# An antibody Fv against a fibronectin type-III domain of contactin-1

The surface covered by this antibody Fv lay across the strands and neighbouring loops of a fibronectin type-III domain from human contactin-1, a neural cell adhesion protein. It presented exposed phenylalanine, methionine and isoleucine side chains among acidic residues.

Target sequence: APTEVGVKVLSSSEISVHWEHVLEKIVESYQIRYWAAHDKEEAANRVQVTSQEYSARLENLLPDTQYFIEVGACNSAGCGPPSDMIEAFTKKAPPS

Starting Fv: VH: QVQLVQSGAEVKKPGASVKVSCKASGYTFTSYYINWMRQAPGQGLEWMGWIDPDSGKATYADKFQGRVTFTLDTSISTAYMELSRLRSDDTAVYYCARRDNRLSGLDYWGQGTLVTVSS VL: DVVMTQSPLSLPVTLGQPASISCRSSQSLQVSKSSNSLHWYLQKPGQSPQLLIYLASKRASGVPDRFSGSGSGTDFTLKISRVEAEDVGVYYCMQTPGATSTFGQGTKLEIK

The predicted pose of the binder on its target:
């Protein structure tokens, strides 16, 4: 499982996620699963990045919203165990 | 060494305000949320809310909405809790505690600040 | 509002014997298939609370392995396999499924 998973809240709609690579397996990609706390995990969104990446940007997020995030290392046979779950809260949007 | 050090005991009259400080050291202040709790004499812990020192976002428990304000001075790694329109049932020990974003609970707590509200 | 209910509220225990504390929530605390956002704290006499167990079952750093947590959804248990004198105090469960948090009423553990 990926370790040292961290986040940086960039705005009311974007979060950057970073991790350390899994070294013990042939890893082809990383999958970042994320969902709003008010949604069920089954509705998680997914971002896939190549095994060369140490980060991903989560976009089009709801403002002022708690998100849960997990990172998994994957290949053609599937994904391994996910990282420990991490949370982040998007910023409030400016008043409209 | 992670430490949260709170300001000293306060005695206040009903209707006044109190501001409790919580100075953090031994870690990156903006990387952890600060939660505030209180404990009335002989009673259990009560969550008051939290503030994110990175963004300044604060969330308050419904019971305290409108009476409590969380602020920060990040230049000195300090969080503040101000409770206004004090009543005698606000007499309690007030605690700050930090929480990371890995859902690991409140791992370090301040020593507590006794606030006594009496006429 | 999530209501946390602990039982028992008072727990006299013979030194060296096991102890068990229950915490029930009014809503599921499950945040993922494997994670429940429920934490346990001990407040020893005259001290600030200290974290014992996080995410229902994980021991905090420095916590002896005689402490264990279990449960999922709405029902959680803290167990102490062999109570020692230093375990005296009040135990609290705490939920964090959203932006807000709630503590249980506390369970006072005493040596009888």
């Amino acid at each position: 499982a990926p370790t040292e998973v961290g986040v940086k809240v960039l705005s009311s709609s974007e979060i950057s996620v970073h991790w350390e690579h899994v070294l013990e397996k042939i890893v082809e990609s990383y999958q970042i699963r994320y969902w709003a706390a008010h949604d069920k995990e089954e509705a998680a969104n997914r971002v896939q990045v190549t095994s060369q990446e140490y980060s991903a940007r989560l976009e089009n997020l709801l403002p002022d919203t708690q998100y849960f995030i997990e990172v998994g290392a994957c290949n053609s046979a599937g994904c391994g165990p996910p990282s420990d779950m991490i949370e982040a809260f998007t910023k409030k949007a400016p008043p409209s | 060494q992670v430490q949260l050090v709170q300001s000293g005991a306060e005695v206040k009259k009903p209707g006044a305000s109190v501001k409790v400080s919580c100075k953090a050291s031994g870690y990156t202040f903006t990387s952890y949320y600060i939660n505030w709790m209180r404990q009335a004499p002989g009673q259990g812990l009560e969550w008051m809310g939290w503030i994110d020192p990175d963004s300044g976002k604060a969330t308050y428990a419904d019971k305290f909405q409108g009476r409590v304000t969380f602020t920060l001075d990040t230049s000195i790694s300090t969080a503040y809790m101000e409770l206004s329109r004090l009543r005698s049932d606000d007499t309690a020990v007030y605690y700050c505690a930090r929480r990371d974003n890995r859902l690991s609970g409140l791992d370090y707590w301040g020593q507590g600040t006794l606030v006594t509200v009496s006429s | 509002d999530v209501v946390m209910t602990q039982s028992p509220l008072s727990l006299p225990v013979t030194l060296g014997q096991p102890a068990s504390i229950s915490c029930r929530s009014s809503q599921s605390l499950q945040v993922s298939k494997s994670s429940n956002s429920l934490h346990w704290y001990l407040q020893k006499p005259g001290q600030s609370p200290q974290l014992l167990i996080y995410l229902a079952s994980k021991r905090a750093s420095g916590v002896p392995d005689r402490f264990s947590g279990s449960g999922s959804g709405t029902d959680f248990t803290l167990k102490i396999s062999r109570v020692e004198a230093e375990d005296v105090g009040v135990y609290y469960c705490m939920q964090t499924p959203g932006a807000t948090s709630t503590f249980g009423q506390g369970t006072k553990l005493e040596i009888k």

All structures and binding outcomes here came from prediction, and none was measured. Residues are numbered sequentially along each chain, without an antibody numbering scheme.

In the starting model, heavy-chain Y33 and W50 rested against target F89, while heavy-chain K57 and R99 formed salt bridges with target D64 and E87, respectively. Heavy-chain N101, R102 and L103 ran along target M85, I86 and E87. Light-chain V31 covered target F68 and M85, and the backbone of its loop hydrogen-bonded to target W35 and E41. Each step was built on, and compared with, the best design so far, called the incumbent.

## Step 1: heavy-chain Y33L and L103R, light-chain K33Y

This variant's predicted engagement with the target faded sharply. Heavy-chain Y33 had touched target E87 and F89, heavy-chain L103 had covered target F68, M85 and E87, and light-chain K33 had bonded through its backbone to target E41. The variant could not be placed reliably. Arginine may have suited the largely nonpolar patch poorly, but the three effects were inseparable.

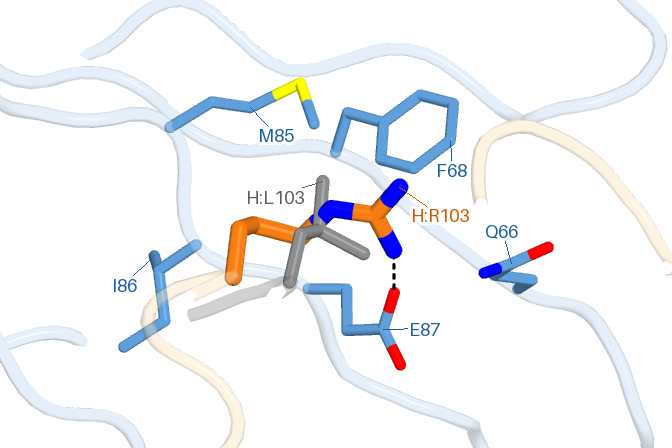
Heavy-chain L103R near target F68, M85 and E87, with the old side chain gray, the new one orange and target residues blue. Dashes in these pictures mark polar contacts in a single prediction; the discussion ignores those that don't recur across predictions.

## Step 2: light-chain P97V

With this CDR-L3 replacement, the Fv was expected to bind about equally well. Proline had grazed target A37, Q66 and F68, and valine grazed only the first two. Some heavy-chain contacts also lapsed, at no evident cost. The incumbent stayed.

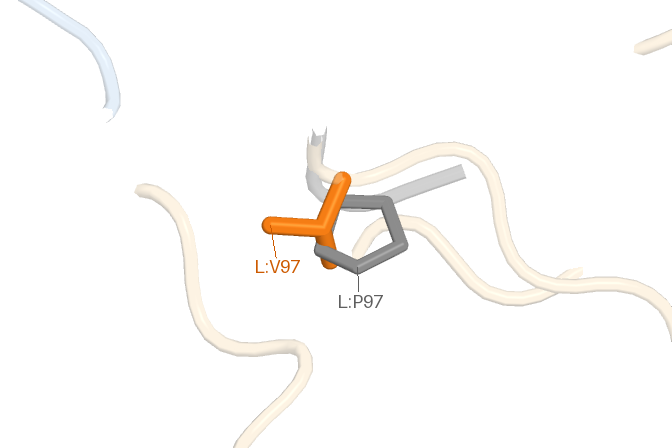
Light-chain P97V, with no target residue near enough to be drawn.

## Step 3: light-chain S35M

This CDR-L1 replacement greatly weakened predicted binding. Serine had only brushed target M85, and the methionine variant gave no dependable model of the complex. A lightly contacting residue can still occupy a tight space, so crowding by the longer side chain was a possible cause.

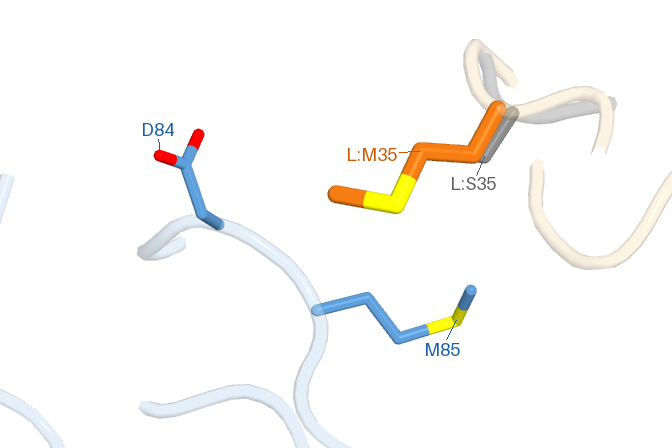
Light-chain S35M laid onto the incumbent's pose, beside target D84 and M85.

## Step 4: heavy-chain Y33R and N101S, light-chain G98T

When these replacements were applied, computed binding went down. They altered the tyrosine lying against target E87 and F89, the asparagine hydrogen-bonded to the backbone of target E87, and a glycine skimming target Q66. No trustworthy arrangement emerged to show which mattered.

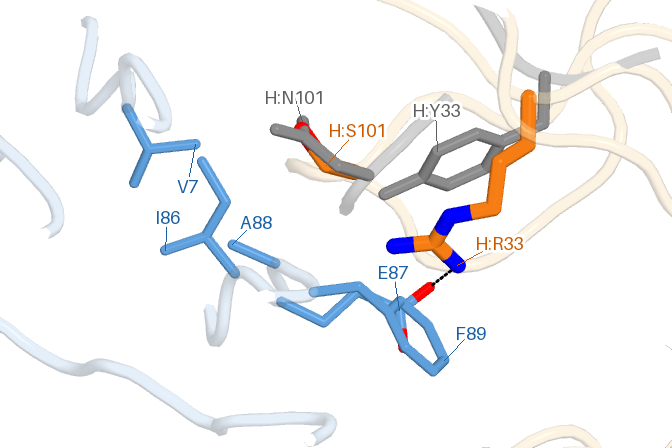
Heavy-chain N101S and Y33R near target I86, E87 and F89.

## Step 5: heavy-chain Y33L and I34V, light-chain V31D

Against the incumbent, this variant was predicted to bind far worse, and its placement was uncertain. Heavy-chain I34, unlike the adjacent tyrosine, had made no lasting target contact. Light-chain V31 had lain against target F68 and M85, where a carboxylate would probably be costly to bury, although this step did not test that alone.

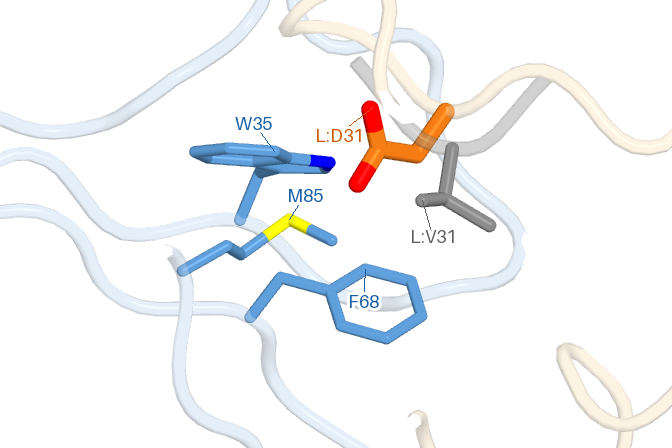
Light-chain V31D laid onto the incumbent's pose, with target W35, F68 and M85.

## Step 6: light-chain K33S

Grafting this replacement onto the incumbent left its modelled grip about unchanged. Serine made the same hydrogen bond to target E41 as lysine. Because that bond used the CDR-L1 backbone, the long, positive side chain appeared dispensable. The incumbent was retained.

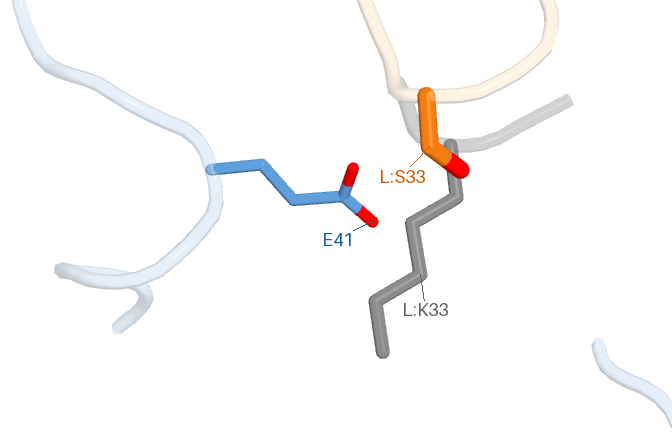
Light-chain K33S beside target E41.

## Step 7: heavy-chain N101P

The proline variant's predicted engagement remained roughly steady, and it was not adopted. It kept the backbone-to-backbone hydrogen bond with target E87 and leaned on target I86. Asparagine's other contacts with E87 disappeared, as did the bond from heavy-chain R102 to target V5. The main-chain pairing seemed to matter more than the side-chain amide.

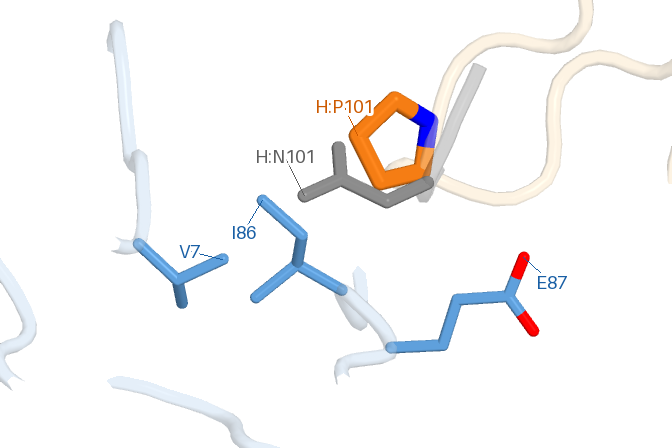
Heavy-chain N101P with target V7, I86 and E87.

## Step 8: light-chain S32D

With this CDR-L1 replacement, the Fv was expected to bind far worse. Serine had sat in glancing contact with target W35, E41, E70 and M85. The variant had no reliable bound geometry, but repulsion between aspartate and the two glutamates was a reasonable inference.

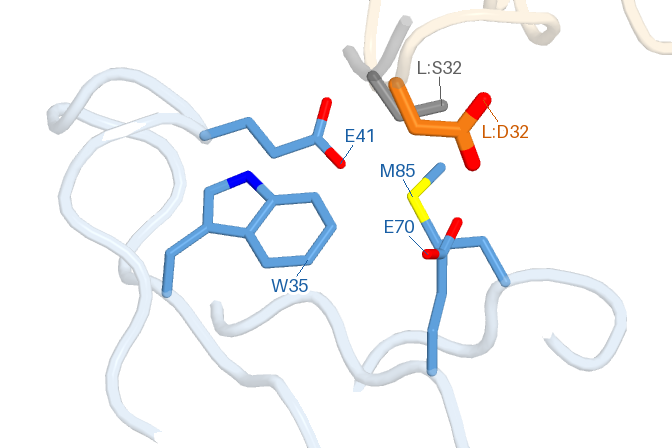
Light-chain S32D laid onto the incumbent's pose, among target W35, E41, E70 and M85.

## Step 9: heavy-chain Y33L and A58T, light-chain A99T

Together, these replacements weakened predicted binding. Heavy-chain Y33 had rested on target E87 and F89, heavy-chain A58 had lacked a steady partner, and light-chain A99 had just reached target Q66 and F89. Without a credible new complex, the contacts could not explain the decline.

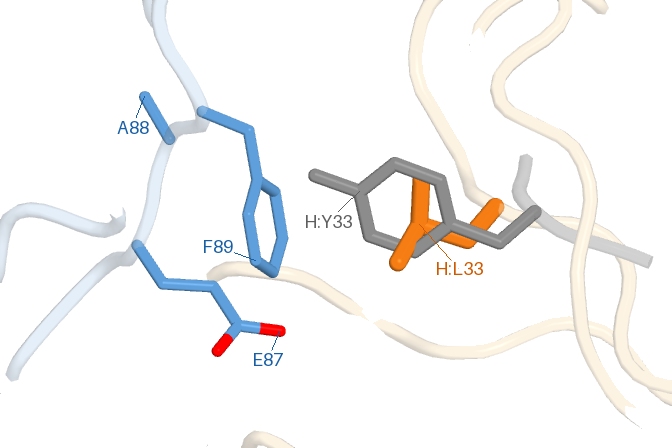
Heavy-chain Y33L near target E87, A88 and F89.

## Step 10: heavy-chain Y33F, N101H and R102I

Computed binding dropped steeply when this set was applied. It removed the tyrosine hydroxyl in CDR-H1 and exchanged two CDR-H3 side chains that had hydrogen-bonded to the target backbone at E87 and V5. The Fv's position became uncertain, and no single replacement could be blamed.

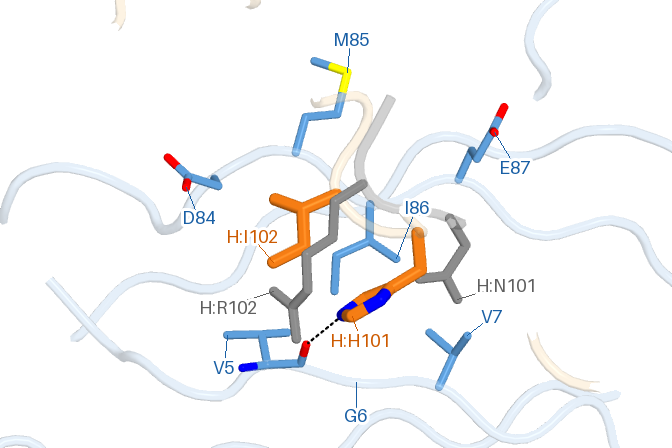
Heavy-chain N101H and R102I near target V5, I86 and E87.

## Step 11: heavy-chain R102V

Compared with the incumbent, this variant was far worse in predicted binding. Arginine had bonded to the backbone of target V5 and lain along target I86, whereas valine yielded no convincing complex. Step 7 had lost the V5 bond harmlessly, so the cause may instead have been lost reach or charge, or the effect of a beta-branched residue on the loop.

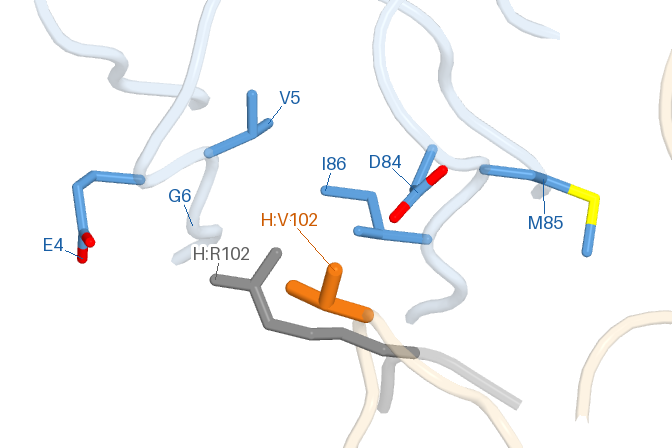
Heavy-chain R102V near target E4, V5, D84 and I86.

## Step 12: heavy-chain Y33L and S104F, light-chain A99T

Grafting these replacements onto the incumbent improved its modelled grip. Heavy-chain S104 had made no consistent contact, but phenylalanine spread across target F68, M85, I86 and E87. Heavy-chain L33 kept target F89 while giving up E87, and light-chain T99 settled against F89. Elsewhere, heavy-chain L103 left target F68, heavy-chain K57 left target F89, and heavy-chain N101 lost its side-chain bond to target E87.

An aromatic ring on a nonpolar patch was a plausible explanation, especially as the other two replacements had fared poorly in step 9. That step also contained heavy-chain A58T, however, so the credit belonged to the set. All three were carried forward.

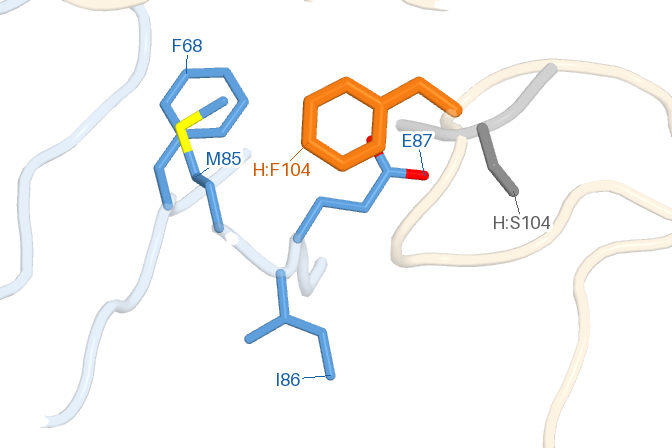
Heavy-chain S104F with target F68, M85, I86 and E87, the old binder laid onto the new pose.

## Step 13: heavy-chain K57D

This variant's predicted engagement intensified greatly. Lysine in CDR-H2 had formed a salt bridge with target D64. Aspartate instead lay against target K92 and hydrogen-bonded to its backbone, while the backbone of heavy-chain A58 gained a bond to the same residue. The short acidic side chain probably suited this lysine-bearing loop well enough to outweigh the lost salt bridge. The variant became the incumbent.

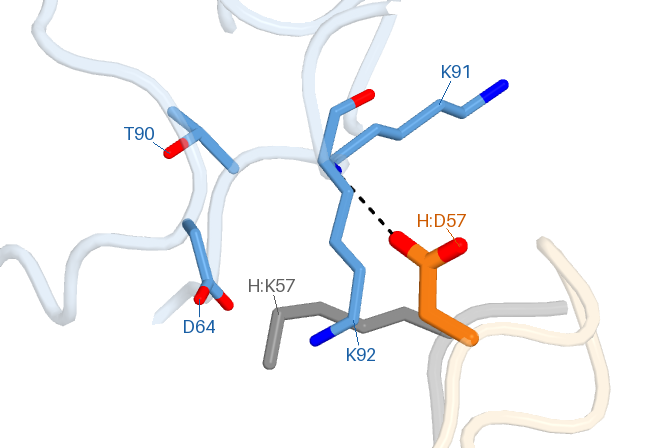
Heavy-chain K57D with target D64, T90, K91 and K92.

## Step 14: heavy-chain N101T

With threonine here, the Fv was expected to bind worse. The backbone pairing and packing with target E87 survived, but the incumbent's contact with target I86 did not. Proline, tolerated in the earlier background, had reached I86, so that loss may have mattered. Asparagine stayed.

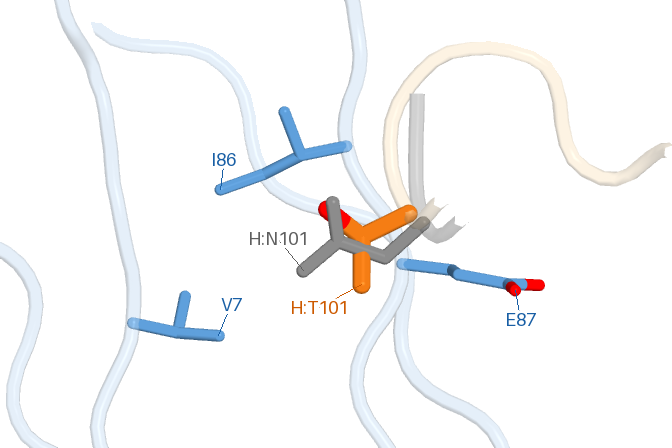
Heavy-chain N101T with target V7, I86 and E87.

## Step 15: light-chain P97L

This replacement strengthened predicted binding and was carried forward. Proline had merely skimmed target Q66, whereas leucine pressed against target F68, and the backbone of light-chain T96 gained a bond to Q66. Light-chain S32 shifted from target W35 to E41, while light-chain K33 and heavy-chain D57 lost packing against target E41 and K92, respectively. Leucine apparently supplied the reach that valine had lacked in step 2, although the backgrounds differed.

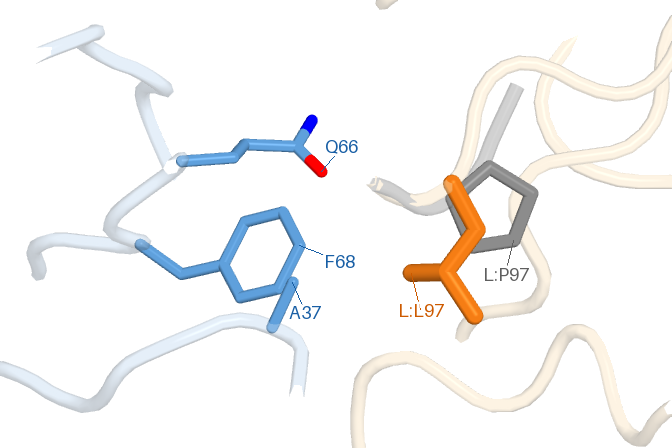
Light-chain P97L with target A37, Q66 and F68.

## Step 16: heavy-chain L33H

When this replacement was applied, computed binding stayed essentially flat. Histidine lay against target F89 as leucine had, suggesting that either shape could serve. The bond from light-chain T96 to target Q66 vanished without a clear penalty. The incumbent kept leucine.

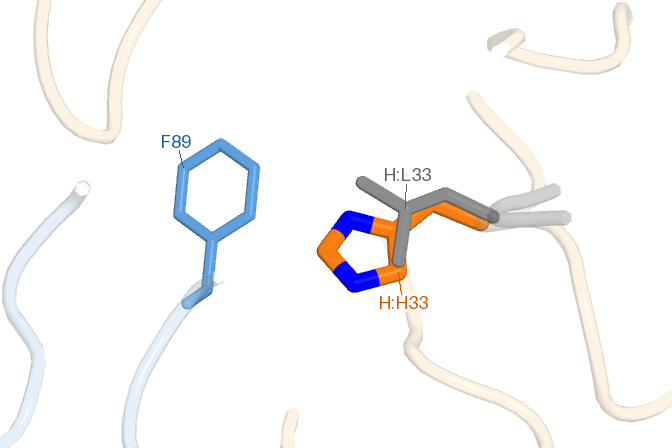
Heavy-chain L33H beside target F89.

## Step 17: light-chain K33E

Set against the incumbent, this charge reversal was about equivalent in predicted binding and was not retained. The backbone bond to target E41 persisted, as it had with serine. Despite the acidic neighbourhood, charge seemed unimportant here, perhaps because the side chain could remain in water.

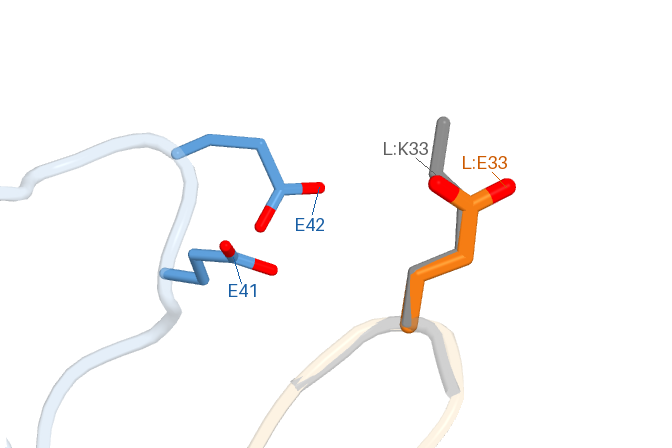
Light-chain K33E beside target E41 and E42.

## Step 18: light-chain V31D

Grafting this replacement alone onto the incumbent loosened its modelled grip. Aspartate preserved the backbone bond to target W35 and still touched target F68 and M85, but heavy-chain R99 lost contact with target F89, and light-chain S32 with target E41. Similar local contacts probably concealed a chemical cost, since nonpolar neighbours cannot replace the water stripped from a carboxylate.

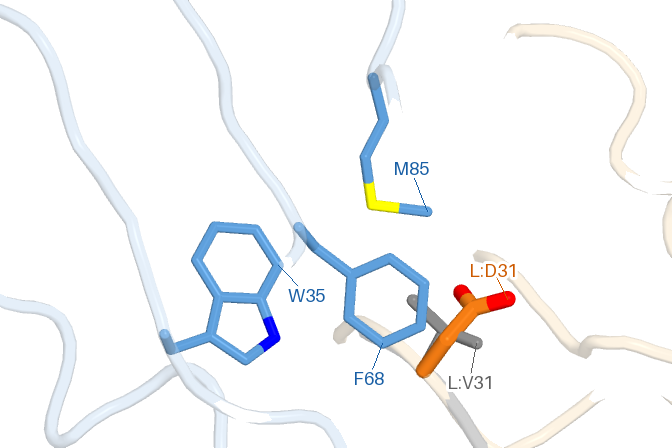
Light-chain V31D with target W35, F68 and M85.

## The design with heavy-chain Y33L, K57D and S104F and light-chain P97L and A99T

The incumbent from step 15 ranked best overall. Its predicted binding was far better than that of the start, and its interface was modelled with confidence.

Final Fv: VH: QVQLVQSGAEVKKPGASVKVSCKASGYTFTSYLINWMRQAPGQGLEWMGWIDPDSGDATYADKFQGRVTFTLDTSISTAYMELSRLRSDDTAVYYCARRDNRLFGLDYWGQGTLVTVSS VL: DVVMTQSPLSLPVTLGQPASISCRSSQSLQVSKSSNSLHWYLQKPGQSPQLLIYLASKRASGVPDRFSGSGSGTDFTLKISRVEAEDVGVYYCMQTLGTTSTFGQGTKLEIK

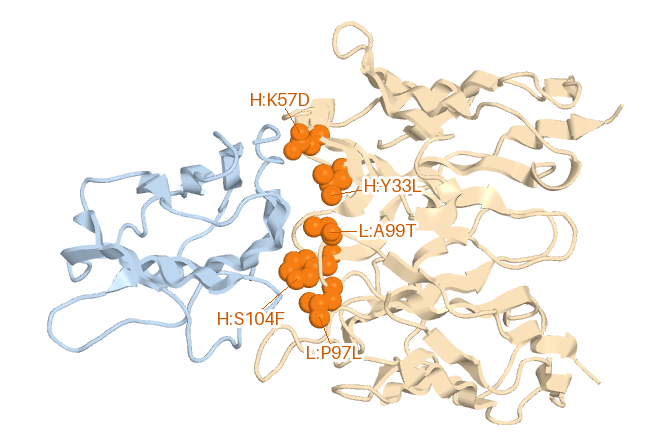
The whole final complex, with the target pale blue, the binder pale orange and side chains that differ from the start as orange spheres.

## What the target wanted from a binder

The predictions favored nonpolar cover over two patches. Heavy-chain F104 and light-chain V31 and L97 supplied aromatic and aliphatic side chains for the patch at target F68 and M85. Heavy-chain L33, W50 and R99 and light-chain T99 gathered around target F89, where histidine also served at heavy-chain position 33.

Around these patches, the favored design matched charges. Heavy-chain R99 paired with target E87, heavy-chain D54 paired with target K8, and aspartate was strongly preferred to lysine at heavy-chain position 57, beside target K91 and K92. Backbone bonds allowed some freedom: light-chain position 33 accepted lysine, serine or glutamate, while heavy-chain position 101 accepted asparagine or proline but fared worse with threonine.

The predictions also favored keeping arginine over valine at heavy-chain position 102, and avoiding aspartate at light-chain positions 31 and 32 and the bulk of methionine at light-chain position 35.